Side-chain swaps in a minibinder against uteroglobin

The target was uteroglobin: MKLTIAIVLVTLTLFCRPASTEVCPSLLYVLGNLIAGTPSSFEATLEPFSPDEDMKEATSQLKTLVDTLSPKAKDSMLELMMKIIQSPECA

The starting binder was: SSKKKKKKKKKRTAKQRELLRLFRMALKFLRRMEREAEQDPDVPEEVKSNIKRMIDQVEDILDLL

Folding the sequences together gives this model.
């Protein structure tokens, strides 16, 4: 029986929410949309934080910089993210 | 009358402070990505350079905000 796989999956979901609540999932969601999303999908990831005008402008400039990167560069960044996620960095 | 001119004290909600914390975590994550990229020969040099540019931009964001 492979119950250990199911326990690991449940444990990961529980351990990724220690006390700071959803910072780890929010970080990955925001970064993924920054790299692979559209400007509007990236901005949507920020809406729950109620950014003011300065925050919106600054993050829009960051998205513009990322949008100048080649598709190959973005793919490599996503692969790097996957490697790092497999370590317990979100703890 | 004594008037203090606070130069950079913006009124931020708790949610906006969480966004700043998110960017601080993103900065740590980007620095980790840079280290992994420097040690991985499959990562193009342009990617390493672009990660550095993102790090610099996030640092500027945190200094401005």
């Amino acid at each position: 029986m492979k119950l250990t796989i199911a326990i690991v999956l449940v444990t990961l979901t529980l351990f990724c929410r220690p006390a700071s609540t959803e910072v780890c999932p929010s970080l990955l969601y925001v970064l993924g949309n920054l790299i692979a999303g559209t400007p509007s999908s990236f901005e949507a990831t920020l809406e729950p934080f109620s950014p003011d005008e300065d925050m919106k402008e600054a993050t829009s400039q960051l998205k513009t910089l990322v949008d100048t990167l080649s598709p190959k560069a973005k793919d490599s960044m996503l692969e790097l993210m996957m490697k790092i996620i497999q370590s317990p960095e979100c703890a | 009358s004594s008037k203090k001119k606070k130069k950079k004290k913006k009124k931020r909600t708790a949610k906006q402070r969480e966004l700043l914390r998110l960017f601080r975590m993103a900065l740590k994550f980007l620095r980790r990505m840079e280290r992994e990229a420097e040690q991985d020969p499959d990562v193009p040099e342009e990617v390493k350079s672009n990660i550095k540019r993102m790090i610099d931009q996030v640092e500027d964001i945190l200094d401005l905000l």

All structures and effects on binding described here were computed, not measured, and may be mistaken.

1. The first candidate changed the binder's lysine 15, which lay against target Phe49, to glutamate. The swap was predicted to be neutral, and the starting design remained the baseline. Glu15 still touched Phe49, suggesting that the side chain's carbon stem mattered more than its charge.

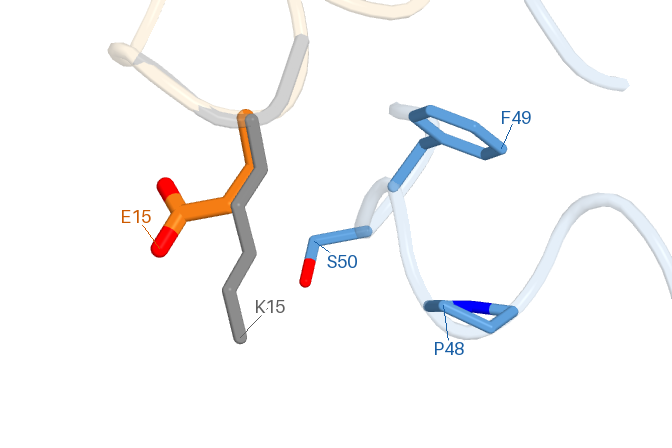
Lysine 15 to glutamate beside target Pro48, Phe49 and Ser50, with the old side chain gray, the new one orange and target residues blue. Dashes in these pictures mark polar contacts in a single prediction; only those that persist from model to model count as bonds in the text.

2. Phenylalanine 29, on the binder's first helix, contacted target Leu27, Leu31, Met81 and Ile84 and was changed to methionine. No real change in affinity was expected. Met29 kept all but Leu27, so a flexible nonpolar chain apparently served as well as a ring.

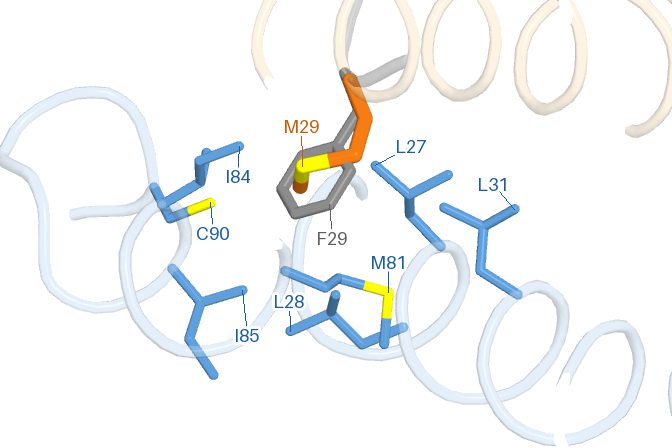
Phenylalanine 29 to methionine among target Leu27, Leu31, Met81 and Ile84.

3. The binder's C-terminal leucine 65, resting on target Asp54 and Met55, went to glutamine. This was expected to enhance affinity and became the baseline. Gln65 made no lasting contact and binder Phe29 lost target Leu27, but binder Gln57 gained hydrogen bonds to target Gln61 and the Ala58 backbone, while binder Ile61 reached target Thr59. A polar terminus may have let the second helix settle more favorably.

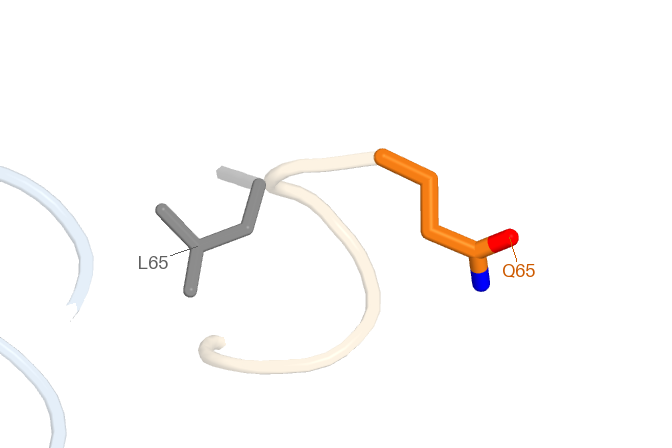
Leucine 65 to glutamine, with the old binder laid onto the new pose and no target residue near enough to draw.

4. Lysine 8, in the binder's N-terminal tail, had no stable partner and was changed to arginine. The prediction was neutral. Arg8 formed a salt bridge with target Asp54, but an exposed ion pair on a probably mobile tail may be worth little.

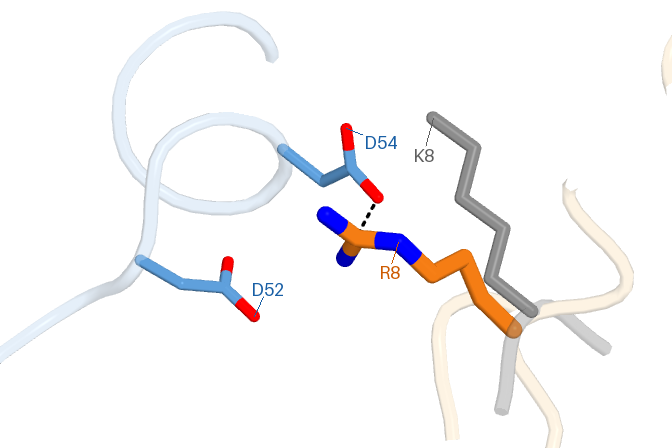
Lysine 8 to arginine near target Asp52 and Asp54.

5. Two binder swaps came together: leucine 22 to serine and arginine 32 to glutamate. Leu22 had contacted target Ser26, Leu27, Val30 and Phe49, while Arg32 lay on Ile84 and paired with Glu89. The candidate was predicted to be strongly deleterious. Ser22 retained only Ser26, and Glu32 put a negative charge beside Glu89. Lost hydrophobic packing, repulsion or both could have been responsible.

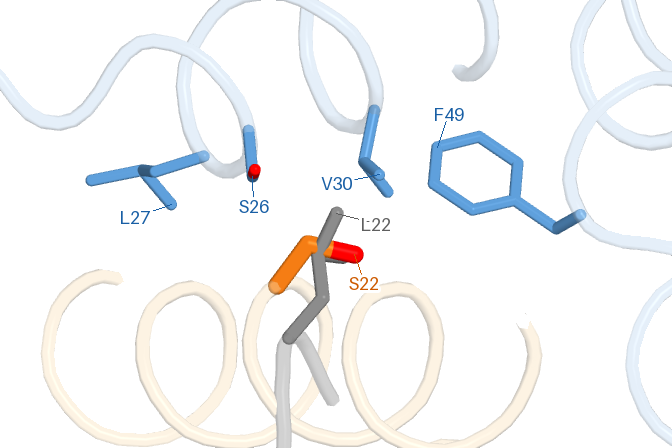
Leucine 22 to serine beside target Ser26, Leu27, Val30 and Phe49.

6. Phenylalanine 29 to methionine was combined with asparagine 50 to threonine. In this baseline, Phe29 touched target Leu31, Met81, Ile84 and Ile85; Asn50 touched target Leu69 and Met77 and hydrogen-bonded to Thr68 and the Leu65 backbone. Predicted affinity stayed about level. Met29 held Met81 and Ile85, and Thr50 kept its packing without the hydrogen bonds, which therefore seemed dispensable.

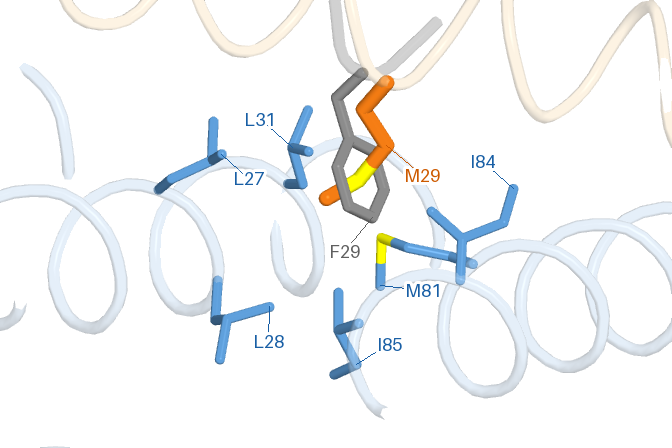
Phenylalanine 29 to methionine near target Leu31, Met81, Ile84 and Ile85.

7. The binder's leucine 19, against target Phe49, became glutamate, and valine 43, a loop residue without a steady contact, became alanine. Together they were expected to reduce affinity sharply. Glu19 lay on target Phe49 and Met55, while Ala43 stayed unengaged. Placing a carboxylate among nonpolar groups was a plausible cost, although neither swap was tested alone.

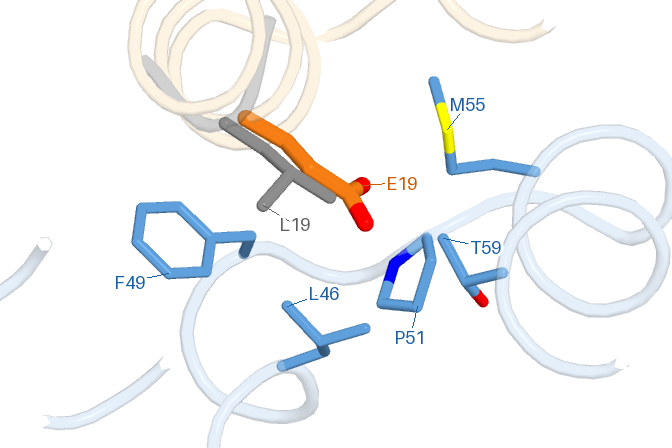
Lysine-free nonpolar surroundings of the leucine 19 to glutamate swap, including target Leu46, Phe49 and Met55.

8. Lysine 28, on the first helix without a regular target partner, was changed to arginine. This was predicted to be neutral. Arg28 found no partner either and preserved the charge, leaving little to change.

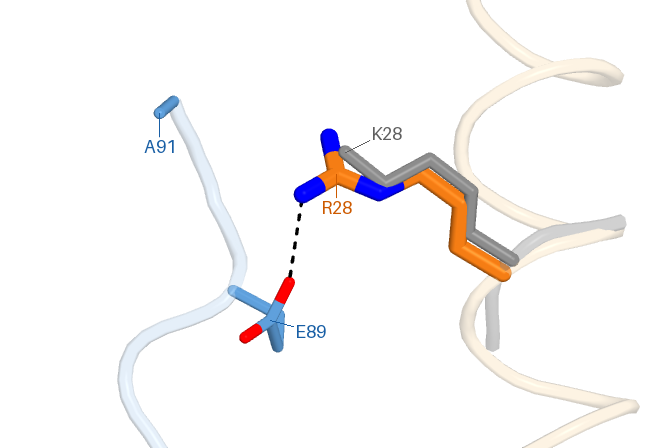
Lysine 28 to arginine near target Glu89 and Ala91.

9. This candidate changed leucine 22 to phenylalanine and valine 58 to isoleucine. The first had touched target Ser26, Leu27, Val30 and Phe49, the second target Leu62. The pair was expected to reduce affinity. Phe22 lost Phe49, Ile58 kept Leu62, and binder Gln57 traded its hydrogen bonds for one to the target's Leu62 backbone. Extra bulk at either site may have disturbed the fit.

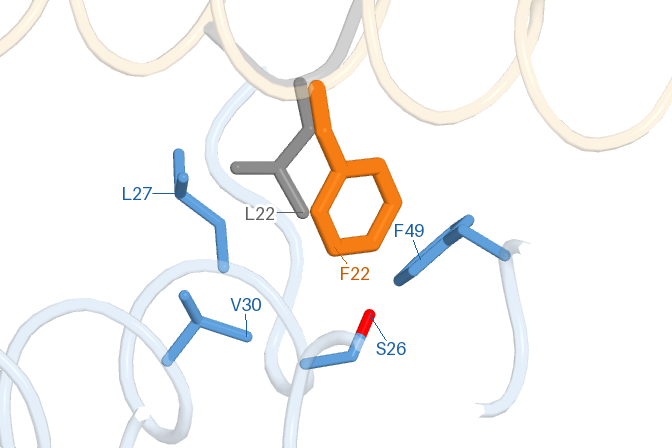
Leucine 22 to phenylalanine beside target Ser26, Leu27, Val30 and Phe49.

10. Lysine 10, in the binder's tail, formed salt bridges with target Asp52 and Asp54 and was changed to glutamate. The charge reversal was predicted to be neutral. Glu10 made no persistent contact, again suggesting that the tail's ion pairs contributed little.

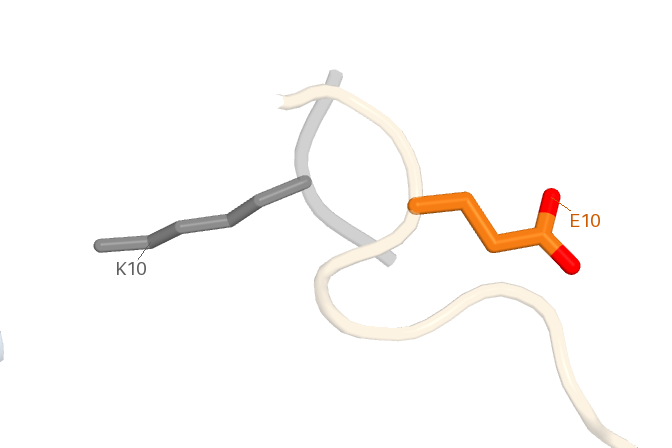
Lysine 10 to glutamate, with the old binder laid onto the new pose and no target residue in range.

11. Phenylalanine 29 to methionine was paired with isoleucine 51 to lysine. Phe29 sat against target Leu31, Met81, Ile84 and Ile85, whereas Ile51 only grazed target Met77 and Leu80. A large loss of affinity was predicted. Met29 kept just Ile84, and Lys51 grazed Leu80. Since methionine had been tolerated before, suspicion fell on the lysine, whose charge may have disrupted packing between the binder's helices.

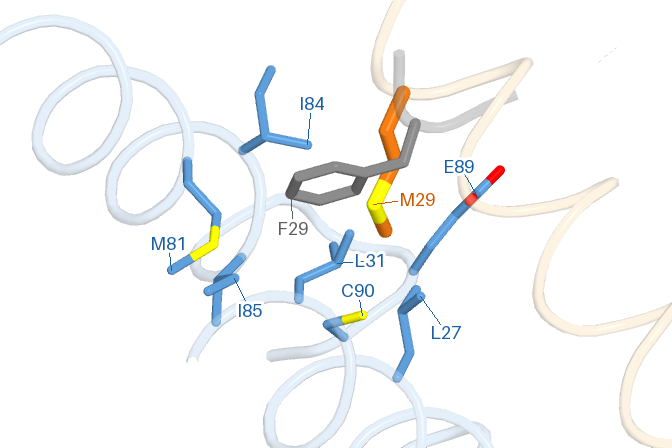
Phenylalanine 29 to methionine near target Leu31, Met81, Ile84 and Ile85.

12. Lysine 8, without a stable partner, went to glutamate, and phenylalanine 29, on the target's Leu31, Met81, Ile84 and Ile85 patch, went to tyrosine. The combination was predicted to be neutral. Glu8 stayed free, while Tyr29 touched target Leu27, Ile84 and Cys90 and hydrogen-bonded to the Cys90 backbone. New contacts apparently offset those lost.

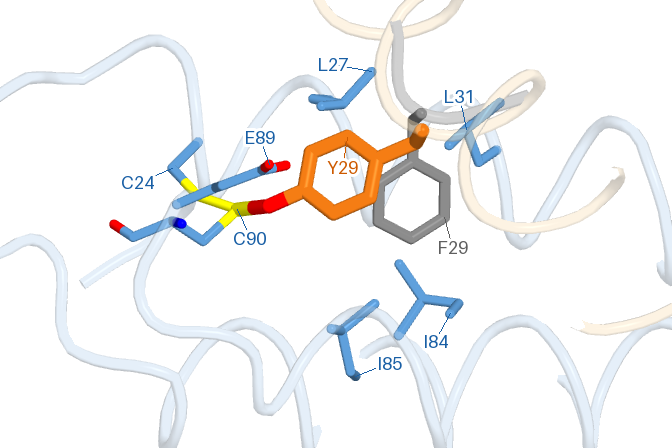
Phenylalanine 29 to tyrosine near target Leu27, Ile84 and Cys90.

13. Phenylalanine 29 to tyrosine was then made alone, at the same nonpolar patch. Affinity was expected to be essentially unchanged. Tyr29 touched target Leu27 and Ile84 without the hydrogen bond, so that bond seemed unnecessary for tolerating the ring's hydroxyl.

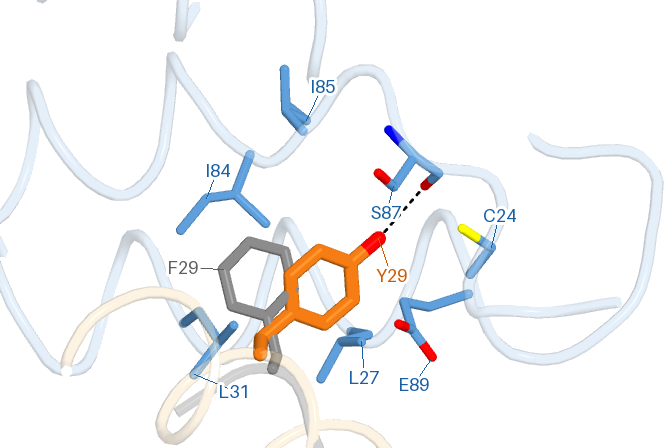
Phenylalanine 29 to tyrosine beside target Leu27, Leu31 and Ile84.

14. Leucine 64, at the end of the binder's second helix, lay on target Asp54 and Met55 and became methionine. The predicted effect was neutral. Met64 kept both contacts, as suited a similarly sized nonpolar chain, although binder Gln57 shifted its hydrogen bonding to the target's Leu62 backbone.

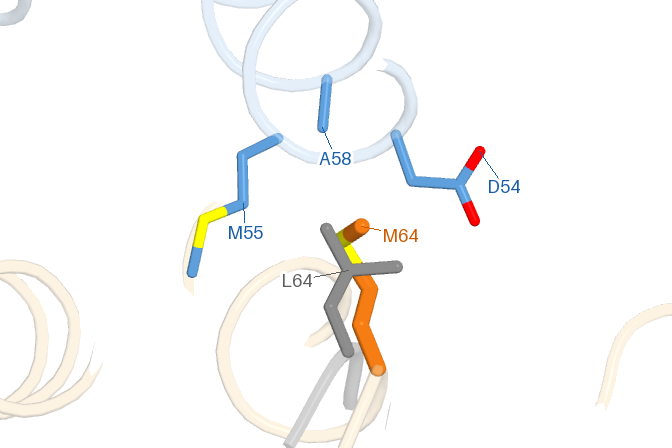
Leucine 64 to methionine beside target Asp54, Met55 and Ala58.

15. The binder's valine 58, in contact with target Leu62, was changed to glutamate. This was predicted to be deleterious. Glu58 scarcely reached Leu62, and binder Ile61 lost target Thr59. A charged group was probably a poor partner for the leucine.

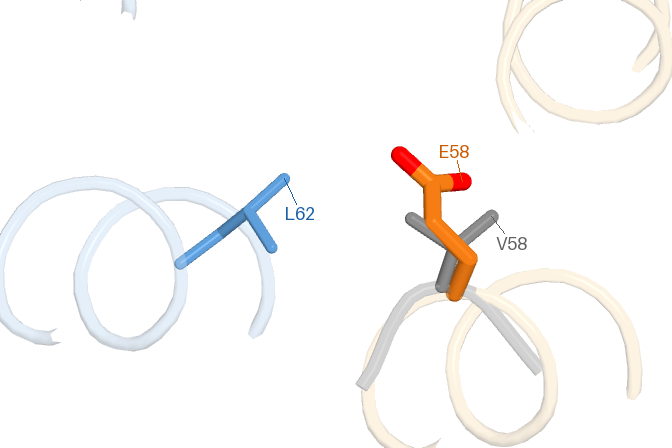
Valine 58 to glutamate beside target Leu62.

16. Lysine 28 to arginine, at a position without steady contacts, accompanied alanine 37 to proline, where the alanine brushed target Leu80. The candidate was expected to reduce affinity greatly. Neither new residue engaged the target; binder Leu22 lost target Phe49, and binder Met33 lost target Ile84. Arg28 alone had been neutral, implicating the proline, which lacks a backbone NH and probably distorted the first helix.

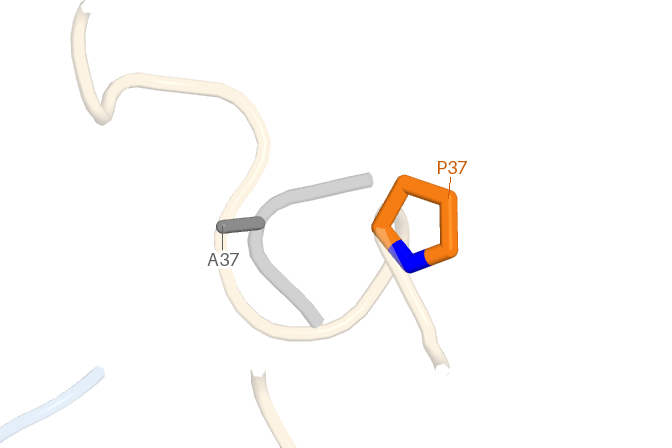
Alanine 37 to proline, with the old binder laid onto the new pose and no target residue close by.

17. Lysine 10, paired with target Asp52 and Asp54, became proline, and proline 44, a loop residue on target Ser76, became valine. The prediction was deleterious. Neither replacement held a contact, and binder Val47 lost target Met77. Losing those salt bridges had been tolerated before, so an altered backbone at either site, or the lost packing, seemed likelier causes.

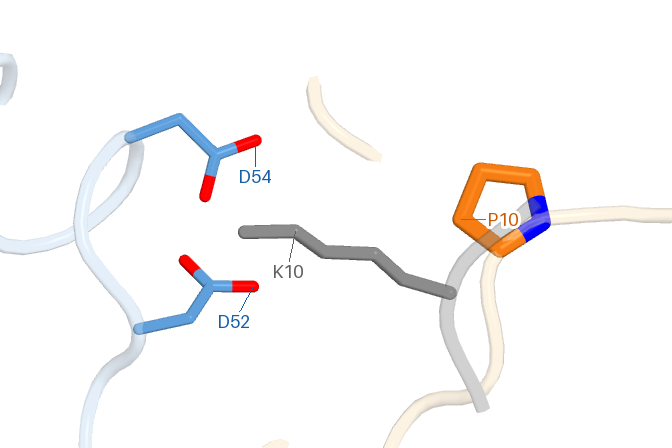
Lysine 10 to proline near target Asp52 and Asp54.

18. Methionine 25, against target Val23, was changed to arginine, and phenylalanine 29, against target Leu31, Met81, Ile84 and Ile85, to leucine. The pair was predicted to be beneficial and became the baseline. Arg25 only skimmed Val23 and Leu27, Leu29 kept Met81 and Ile84, and binder Phe23 gained target Leu62. The helix may have seated better, but the contacts did not clearly explain the gain, and neither swap was isolated.

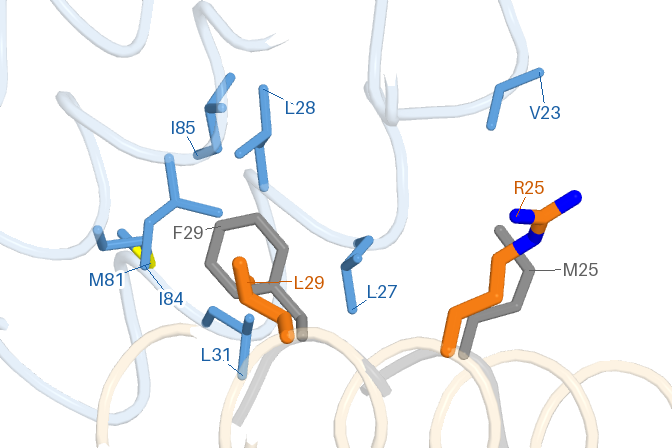
Phenylalanine 29 to leucine and methionine 25 to arginine near target Val23, Leu27, Met81 and Ile84.

19. Phenylalanine 23, on target Thr59 and Leu62, went to leucine, and alanine 37, just touching target Leu80, went to arginine. Together these were predicted to be severely deleterious. Neither new side chain kept a contact, and binder Glu46 lost target Leu69 and its hydrogen bond to the Ser70 backbone. Leucine may have been too short, arginine too bulky, or both.

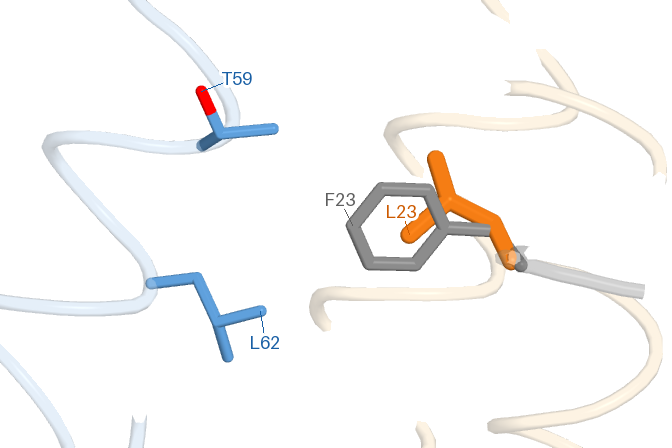
Phenylalanine 23 to leucine near target Thr59 and Leu62.

The best design was candidate 18, which carried leucine 65 to glutamine, methionine 25 to arginine and phenylalanine 29 to leucine, and was predicted to bind far better than the start: SSKKKKKKKKKRTAKQRELLRLFRRALKLLRRMEREAEQDPDVPEEVKSNIKRMIDQVEDILDLQ

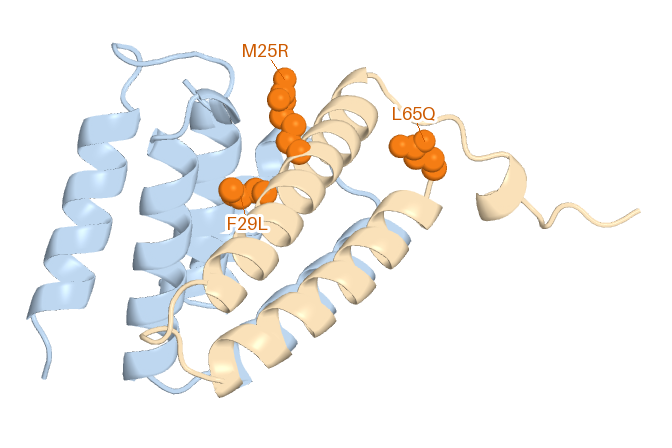
The final complex, with the target pale blue, the binder pale orange and the changed side chains as orange spheres.

The predictions favored a largely nonpolar face across both binder helices. On the first, Leu19 and Leu22 covered target Phe49 and its surroundings, Phe23 reached Thr59 and Leu62, and Leu29 and Met33 met Met81 and Ile84. On the second, Val47 and Met54 lay on target Met77, and Met54, Val58 and Ile61 on Leu62. Binder position 29 accepted several large uncharged side chains, the best design had polar residues at 25 and 65, and charges at 8, 10 and 15 mattered little.

The predictions argued against glutamate at binder position 58 and, by inference, lysine at 51 and proline at 37. With less certainty, because the swaps came in pairs, they favored keeping leucine at 19 and 22, phenylalanine at 23, alanine at 37 and proline at 44, and avoiding an acid at 32 beside target Glu89.